User: The target is the Core-binding (CB) domain-containing protein from Heliorestis acidaminivorans.

Target sequence: MKKLSVTYDSWESAMEDFLFQKESENLRPRTIEDYRSHISRFFRNHPEAFSGSKQALTTAVKEHFSGTKSNNYFNGKLRTLSPFFRWLHSQGVIPCNPLENIKGKKQTNRIVELSTETLKELLQ

Starting binder: SMSLLEQMREVLIGMLFALISEYPGDEEAHDLMEEVDAAESKEEIRETFRKFLAYLPRKAAEVRRENQ

Computed backbone of the complex, before any changes:
């Protein structure tokens, strides 16, 4: 049986449908808001990515991730955006999953040490 | 070893990461995170740090009101 495609007038409506599904999977409200914030911030900065070409989508994703210096911030964006893009692709809304082959960065749990020198430099 | 610029960045990122983890819908904290991550100079980091220092009392008051 062929899967029916779903269409959305906006990325906001697609996001709300995705989040509704995640709520039914018993995810915590804090986790839902994490998704909402990262998805919203991506599409506000890259509105062309939702209804544009495959190239528009992949270019927007590359721009969103390639400039990120913090591994933890990179991983936070990946953790939230990857499931959303996978879902959009599975629904036939976007032409590919642009994060399919993107790996997370090395995660560290080390508390960042604050030296006196660093503190003095911040206070200038 | 990290440069001083990178050390300054990572200290502020660590504090903002903790806030975003606890309050993921806080748009101002996300804006500050993007700003400090993008910074290219010590002075840009200092500017973001001053915004963070102004943000914290406002956030603390908001949290106190929500905890009633």
């Amino acid at each position: 049986m062929k899967k029916l495609s779903v269409t959305y007038d906006s990325w906001e409506s697609a996001m709300e449908d995705f989040l509704f599904q995640k709520e039914s999977e018993n995810l915590r409200p804090r986790t839902i808001e994490d998704y909402r914030s990262h998805i919203s911030r991506f599409f506000r900065n890259h509105p062309e990515a939702f209804s544009g070409s495959k190239q528009a989508l992949t270019t927007a994703v590359k721009e969103h991730f390639s400039g990120t210096k913090s591994n933890n911030y990179f991983n936070g964006k990946l953790r939230t955006l990857s499931p959303f893009f996978r879902w959009l692709h599975s629904q036939g809304v976007i032409p590919c999953n642009p994060l399919e082959n993107i790996k997370g960065k090395k995660q560290t749990n080390r508390i960042v040490e604050l030296s006196t020198e660093t503190l003095k430099e911040l206070l200038q | 070893s990290m440069s001083l610029l990178e050390q300054m960045r990572e200290v502020l990122i660590g504090m903002l990461f903790a806030l975003i983890s606890e309050y993921p819908g806080d748009e101002e904290a996300h804006d500050l995170m993007e700003e400090v991550d993008a910074a290219e100079s010590k002075e840009e980091i200092r500017e973001t740090f001053r915004k963070f220092l102004a943000y914290l009392p406002r956030k603390a008051a908001e949290v106190r009101r929500e905890n009633q």

Reply: Every structure and outcome here comes from computational prediction, not measurement.

User: Say whether M33P raises binding.

Reply: It doesn't; it lowers predicted binding. Proline keeps the binder's Met33 contact with target Tyr73, but probably strains helix 2. Elsewhere, packing against target Arg30 and Glu117 loosens. The starting design remains the template.

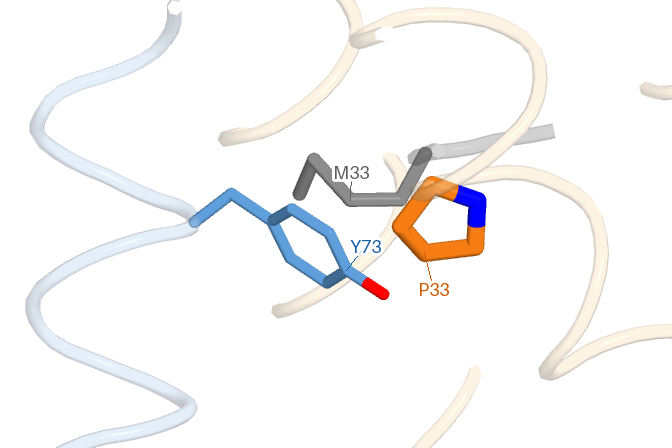
M33P beside target Tyr73, with the old side chain gray, the new one orange and target residues blue. Each close-up shows one of several predicted models, with close polar atoms joined by dashes; the text goes by what most predictions agree on, which may be fewer bonds.

User: Could S21D boost binding?

Reply: Yes, it likely does. In binder helix 1, Ser21 only grazes target Arg30, whereas aspartate forms a salt bridge with target Arg110. That charge pairing plausibly explains the gain, and binder Phe17 now also meets Arg110. S21D enters the template.

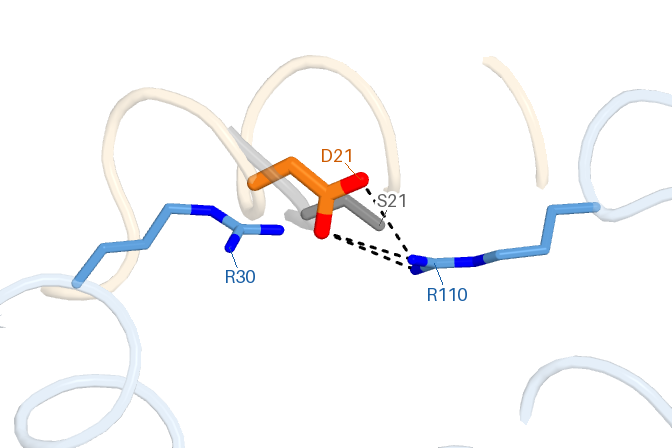
S21D with target Arg30 and Arg110.

User: Does D37F cost us anything?

Reply: No, predicted binding holds. In binder helix 2, Asp37 hydrogen-bonds to the target backbone at Lys69 and Ser70. Phenylalanine cannot make those side-chain bonds, but lies against that loop and target Tyr73, apparently an even trade. The template stays.

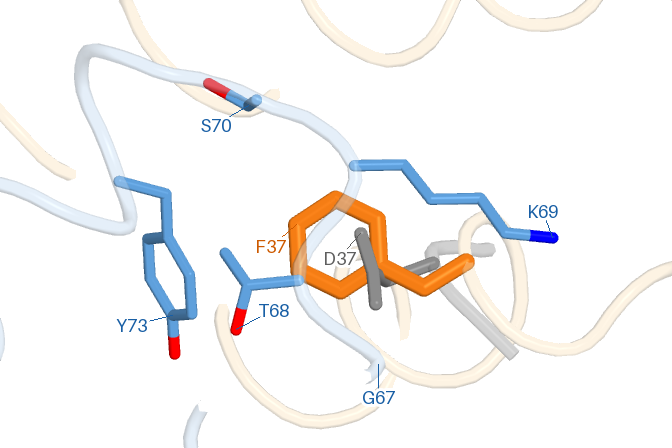
D37F with target Gly67 through Ser70 and Tyr73.

User: Does F17D/D21V/G25I make a weaker binder?

Reply: Yes, far weaker in the prediction, so it is dropped. Binder position 17 trades packing on target Asn72, Tyr73 and Arg110 for a hydrogen bond to Ser70. Val21 loses the Arg110 salt bridge, and Ile25, in the binder's loop, meets target Glu33. Losing both Arg110 contacts may matter, but no replacement is isolated.

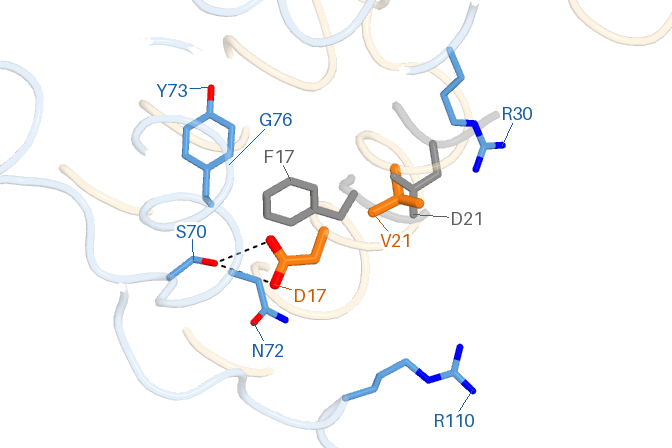
F17D and D21V with target Arg30, Ser70, Asn72, Tyr73 and Arg110.

User: Is H30S a favourable change?

Reply: It is predicted to be neutral. His30, in binder helix 2, rests against target Ser37, His38 and Arg41, which the smaller serine hardly reaches. The ring seems dispensable, though the template keeps it.

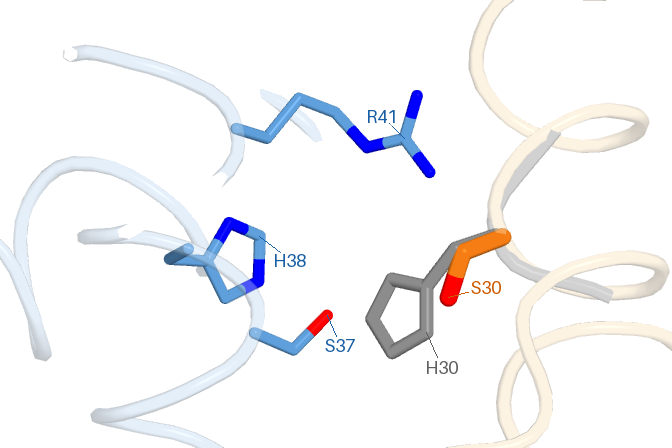
H30S with target Ser37, His38 and Arg41.

User: Rank E10Q against the template.

Reply: The variant appears stronger in the prediction and becomes the template. Glu10, in binder helix 1, hydrogen-bonds to target Ser70, while neutral glutamine only brushes target Lys69 and Val112. The local contacts don't explain the gain; it may come from binder Ile20 and His30 settling against target Tyr73.

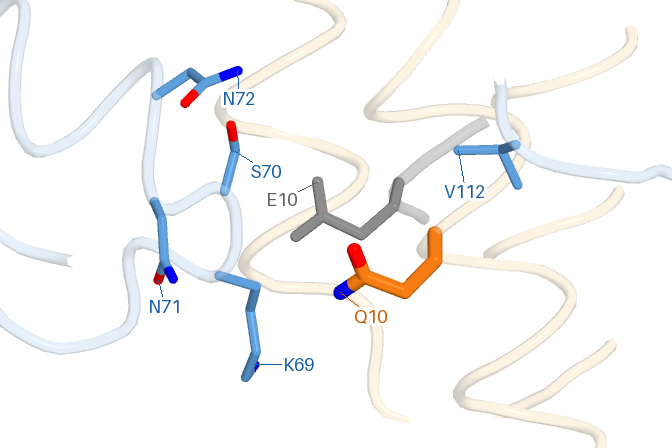
E10Q with target Lys69 through Asn72 and Val112.

User: Say whether V11A raises binding.

Reply: It doesn't; predicted binding is flat. Alanine gives up most of binder Val11's packing on target Val112 and Leu114. Neighbouring binder Met15 reaches Val112 instead, perhaps compensating. Valine stays in the template.

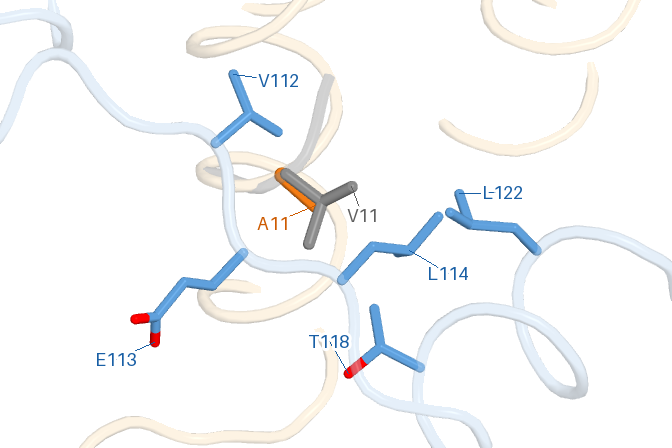
V11A with target Val112, Glu113, Leu114, Thr118 and Leu122.

User: Could E66A boost binding?

Reply: No, binding likely stays level. Position 66, late in binder helix 3, has no lasting target contact with either side chain. The template is unchanged.

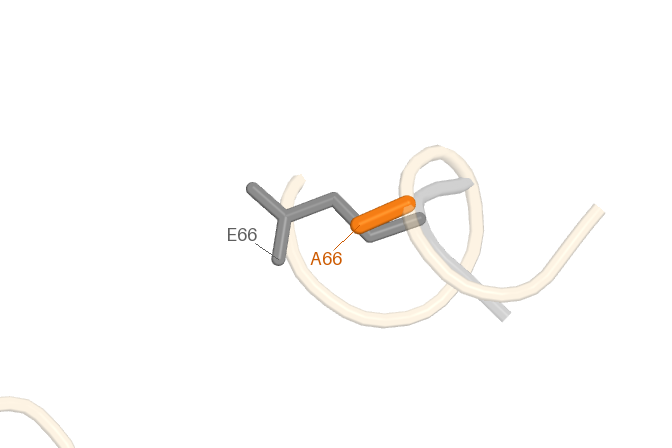
E66A, with no target residue close enough to draw.

User: Does E6Q/Q7F/F17L cost us anything?

Reply: No, predicted binding holds, although the binder shifts position. Its residue 6 stays out of contact, Phe7 trades a hydrogen bond to target Thr118 for packing on Ile111, and Leu17 keeps phenylalanine's partners, target Asn72 and Tyr73, adding Arg110. New packing may offset contacts lost at target Glu117 and Glu121. None is kept.

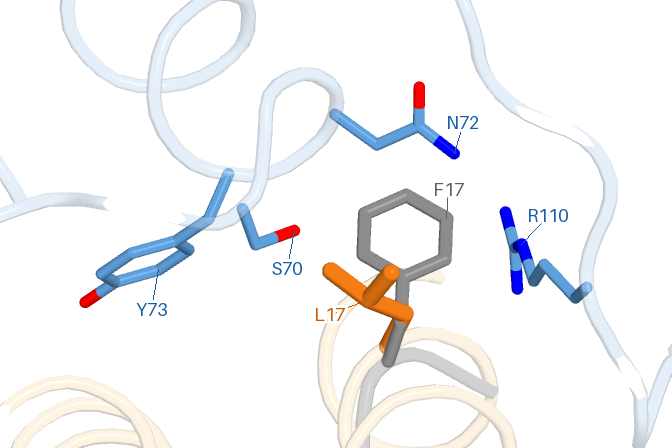
F17L with target Ser70, Asn72, Tyr73 and Arg110, the old binder laid onto the new pose.

User: Does E22Q make a weaker binder?

Reply: Not weaker, just equivalent in the prediction. Glutamine removes the salt bridge between binder Glu22, in helix 1, and target Arg30, so that pairing seems to contribute little. The template stands.

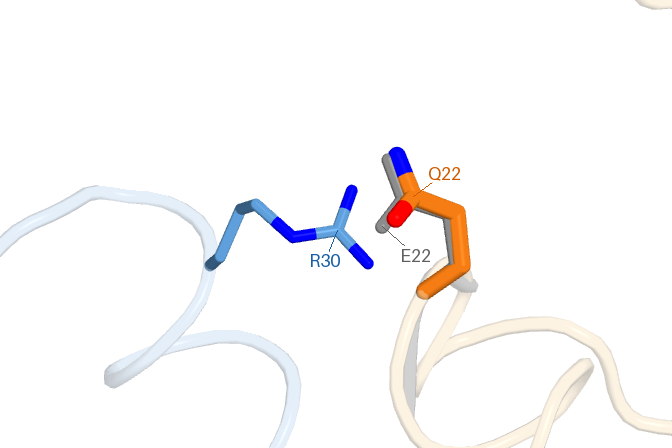
E22Q with target Arg30.

User: Is L53I favourable?

Reply: Neither favourable nor harmful, as modelled. Both of these similar hydrophobic residues in binder helix 3 lack a steady target contact. Leucine stays.

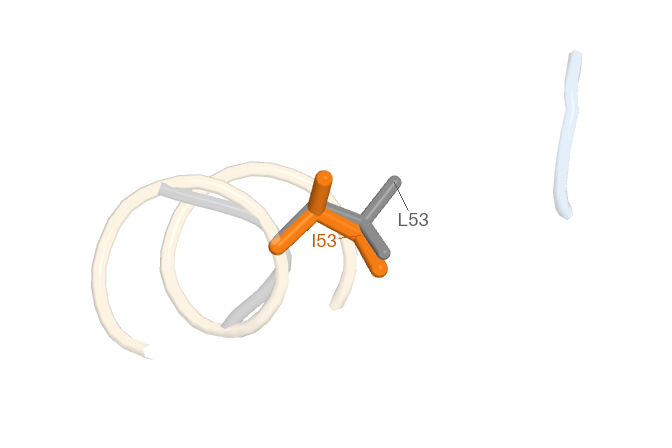
L53I, with no target residue close enough to draw.

User: Rank R9D against the template.

Reply: The template is predicted to bind more strongly, and stays. Arg9, in binder helix 1, lies against target Lys69 despite their like charges. Aspartate makes a salt bridge there, but the same helix loses contacts with target Glu117, Thr118 and Glu121. Those losses may outweigh the new pair.

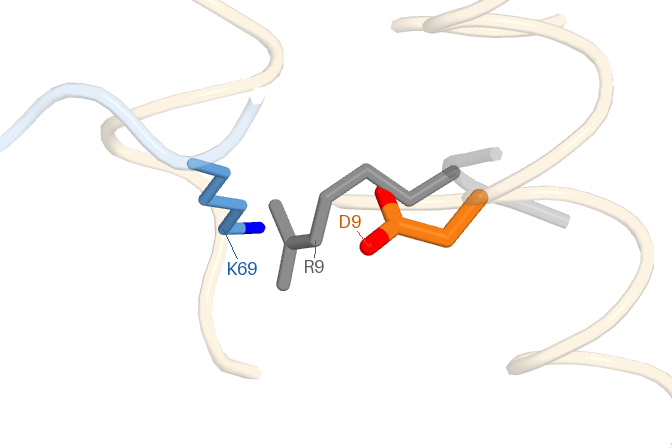
R9D with target Lys69.

User: Say whether D37G raises binding.

Reply: It doesn't; computed binding is flat. Glycine loses binder Asp37's packing on target Thr68 and Lys69, but keeps its backbone hydrogen bond to Lys69. Phenylalanine keeps that too, suggesting the backbone matters more than the side chain. The template is unchanged.

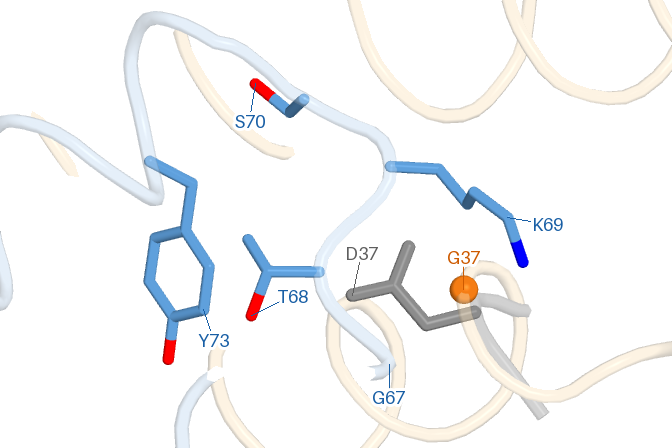
D37G with target Gly67 through Ser70 and Tyr73.

User: Could P24R boost binding?

Reply: No, binding likely stays level. Pro24, in the binder's loop, rests on target Arg30, Glu33 and Asp34. Arginine adds a salt bridge to Asp34 but approaches positive target Arg30 and Arg79, so attraction and repulsion may cancel. Proline stays.

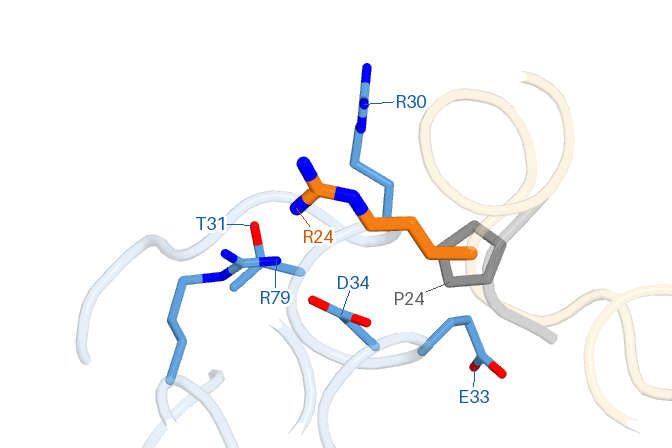
P24R with target Arg30, Thr31, Glu33, Asp34 and Arg79.

User: Does E34R cost us anything?

Reply: Yes, much of the predicted binding is lost. Glu34, in binder helix 2, forms a salt bridge with target Arg41. With arginine there, the binder cannot be placed reliably, so its contacts are unknown; charge repulsion is a plausible cause. The template keeps glutamate.

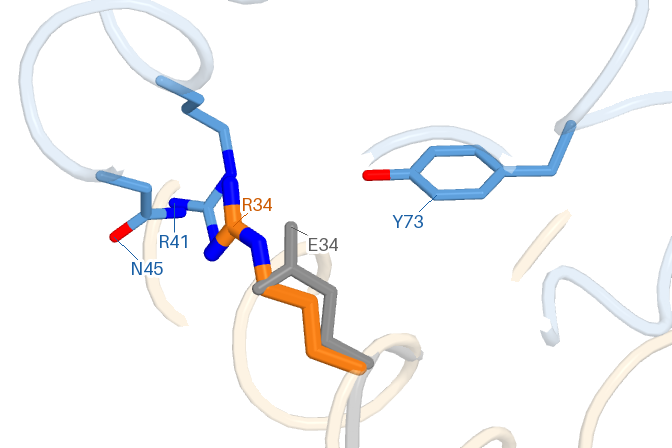
E34R laid onto the earlier pose, with target Arg41, Asn45 and Tyr73.

User: Does I45L make a weaker binder?

Reply: No, an equivalent one by prediction. Either side chain in binder helix 3 only skims target Leu122, and extra packing by binder Leu12 and Phe49 brings no evident benefit. The template stands.

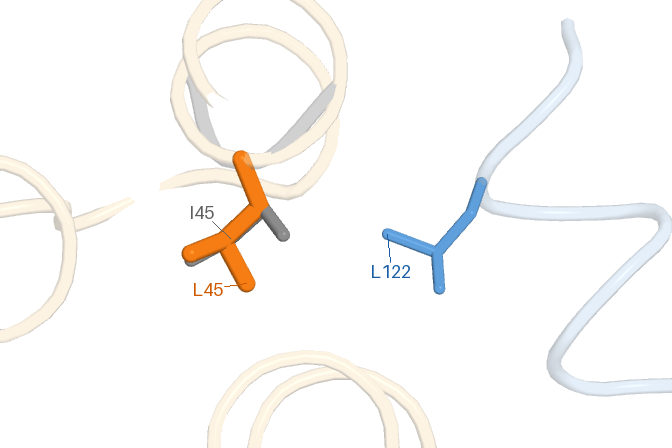
I45L with target Leu122.

User: Is M8L/R9Q/D31E favourable?

Reply: No, it is predicted to be strongly unfavourable and is dropped. The binder shifts, losing Met8's packing on target Glu121 and Leu122 and Arg9's on Lys69. Binder Glu31 preserves aspartate's salt bridge with target Arg41. That points toward helix 1 coming loose, though this step cannot single out a replacement.

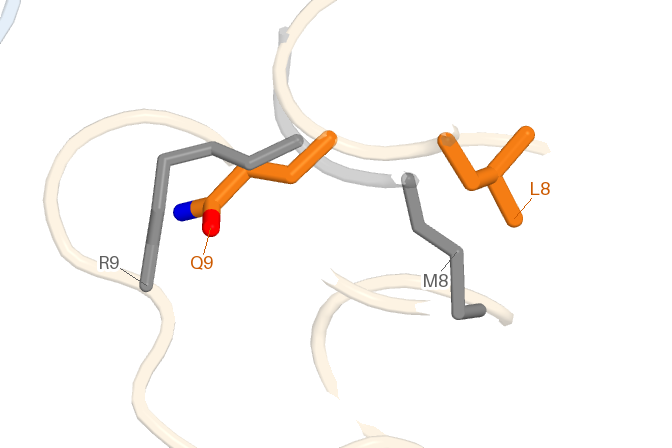
M8L and R9Q, the old binder laid onto the new pose, with no target residue close enough to draw.

User: Rank V11A/F17E/D37F against the template.

Reply: The variant is predicted to be stronger, and all three enter the template. Binder Ala11 loosens contact with target Val112 and Leu114, while Phe37 extends packing to target Ser70 and Tyr73. Binder Glu17 gives up phenylalanine's Tyr73 contact, but hydrogen-bonds to target Ser70 and Asn72 and lies against Arg110. Binder Glu34 also switches from target Arg41 to Lys77. V11A and D37F are each neutral alone, which hints at F17E, but the combination may be needed.

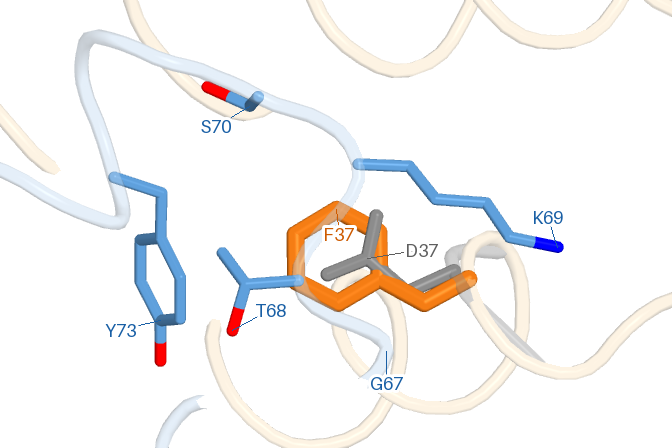
D37F with target Gly67 through Ser70 and Tyr73.

User: Say whether E17Y raises binding.

Reply: It doesn't; it lowers predicted binding. Tyrosine still touches target Asn72, but loses binder Glu17's hydrogen bonds and its Arg110 contact. This polar, positive patch seems to suit glutamate better, so the template keeps it.

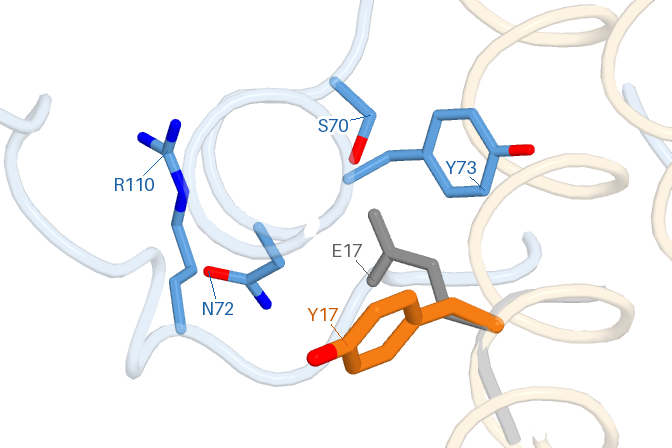
E17Y with target Ser70, Asn72, Tyr73 and Arg110.

User: Which design is best overall?

Reply: The template carrying E10Q/V11A/F17E/S21D/D37F, which has a confidently modelled interface and is predicted to bind far better than the start.

Final binder: SMSLLEQMRQALIGMLEALIDEYPGDEEAHDLMEEVFAAESKEEIRETFRKFLAYLPRKAAEVRRENQ

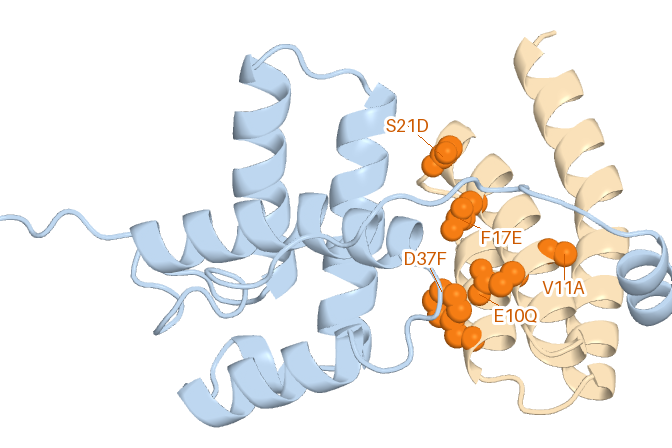
The final complex, target pale blue and binder pale orange, with side chains that differ from the start as orange spheres.

User: What does this target want from a binder?

Reply: The predictions favour acidic side chains facing its basic residues: binder Asp21 at target Arg110, Glu34 at Arg41 or Lys77, and Glu17 near Ser70, Asn72 and Arg110. Binder Glu27 and Asp31 also pair with target Arg41, though neither is tested alone. Position 10 does better with glutamine than glutamate.

Packing supplies much of the rest. Binder Ile20, His30, Met33 and Phe37 surround target Tyr73, while Met8 and Phe49 meet target Leu122, beside salt bridges from binder Lys42 and Arg46 to target Glu121. Binder positions 11, 22, 24, 30 and 37 tolerate the single replacements tried.

The predictions argue against arginine at binder position 34, proline at 33, tyrosine at 17 and aspartate at 9. They also favour keeping helix 1 seated against target Glu117, Thr118 and Glu121, since a new salt bridge elsewhere may not repay that loss.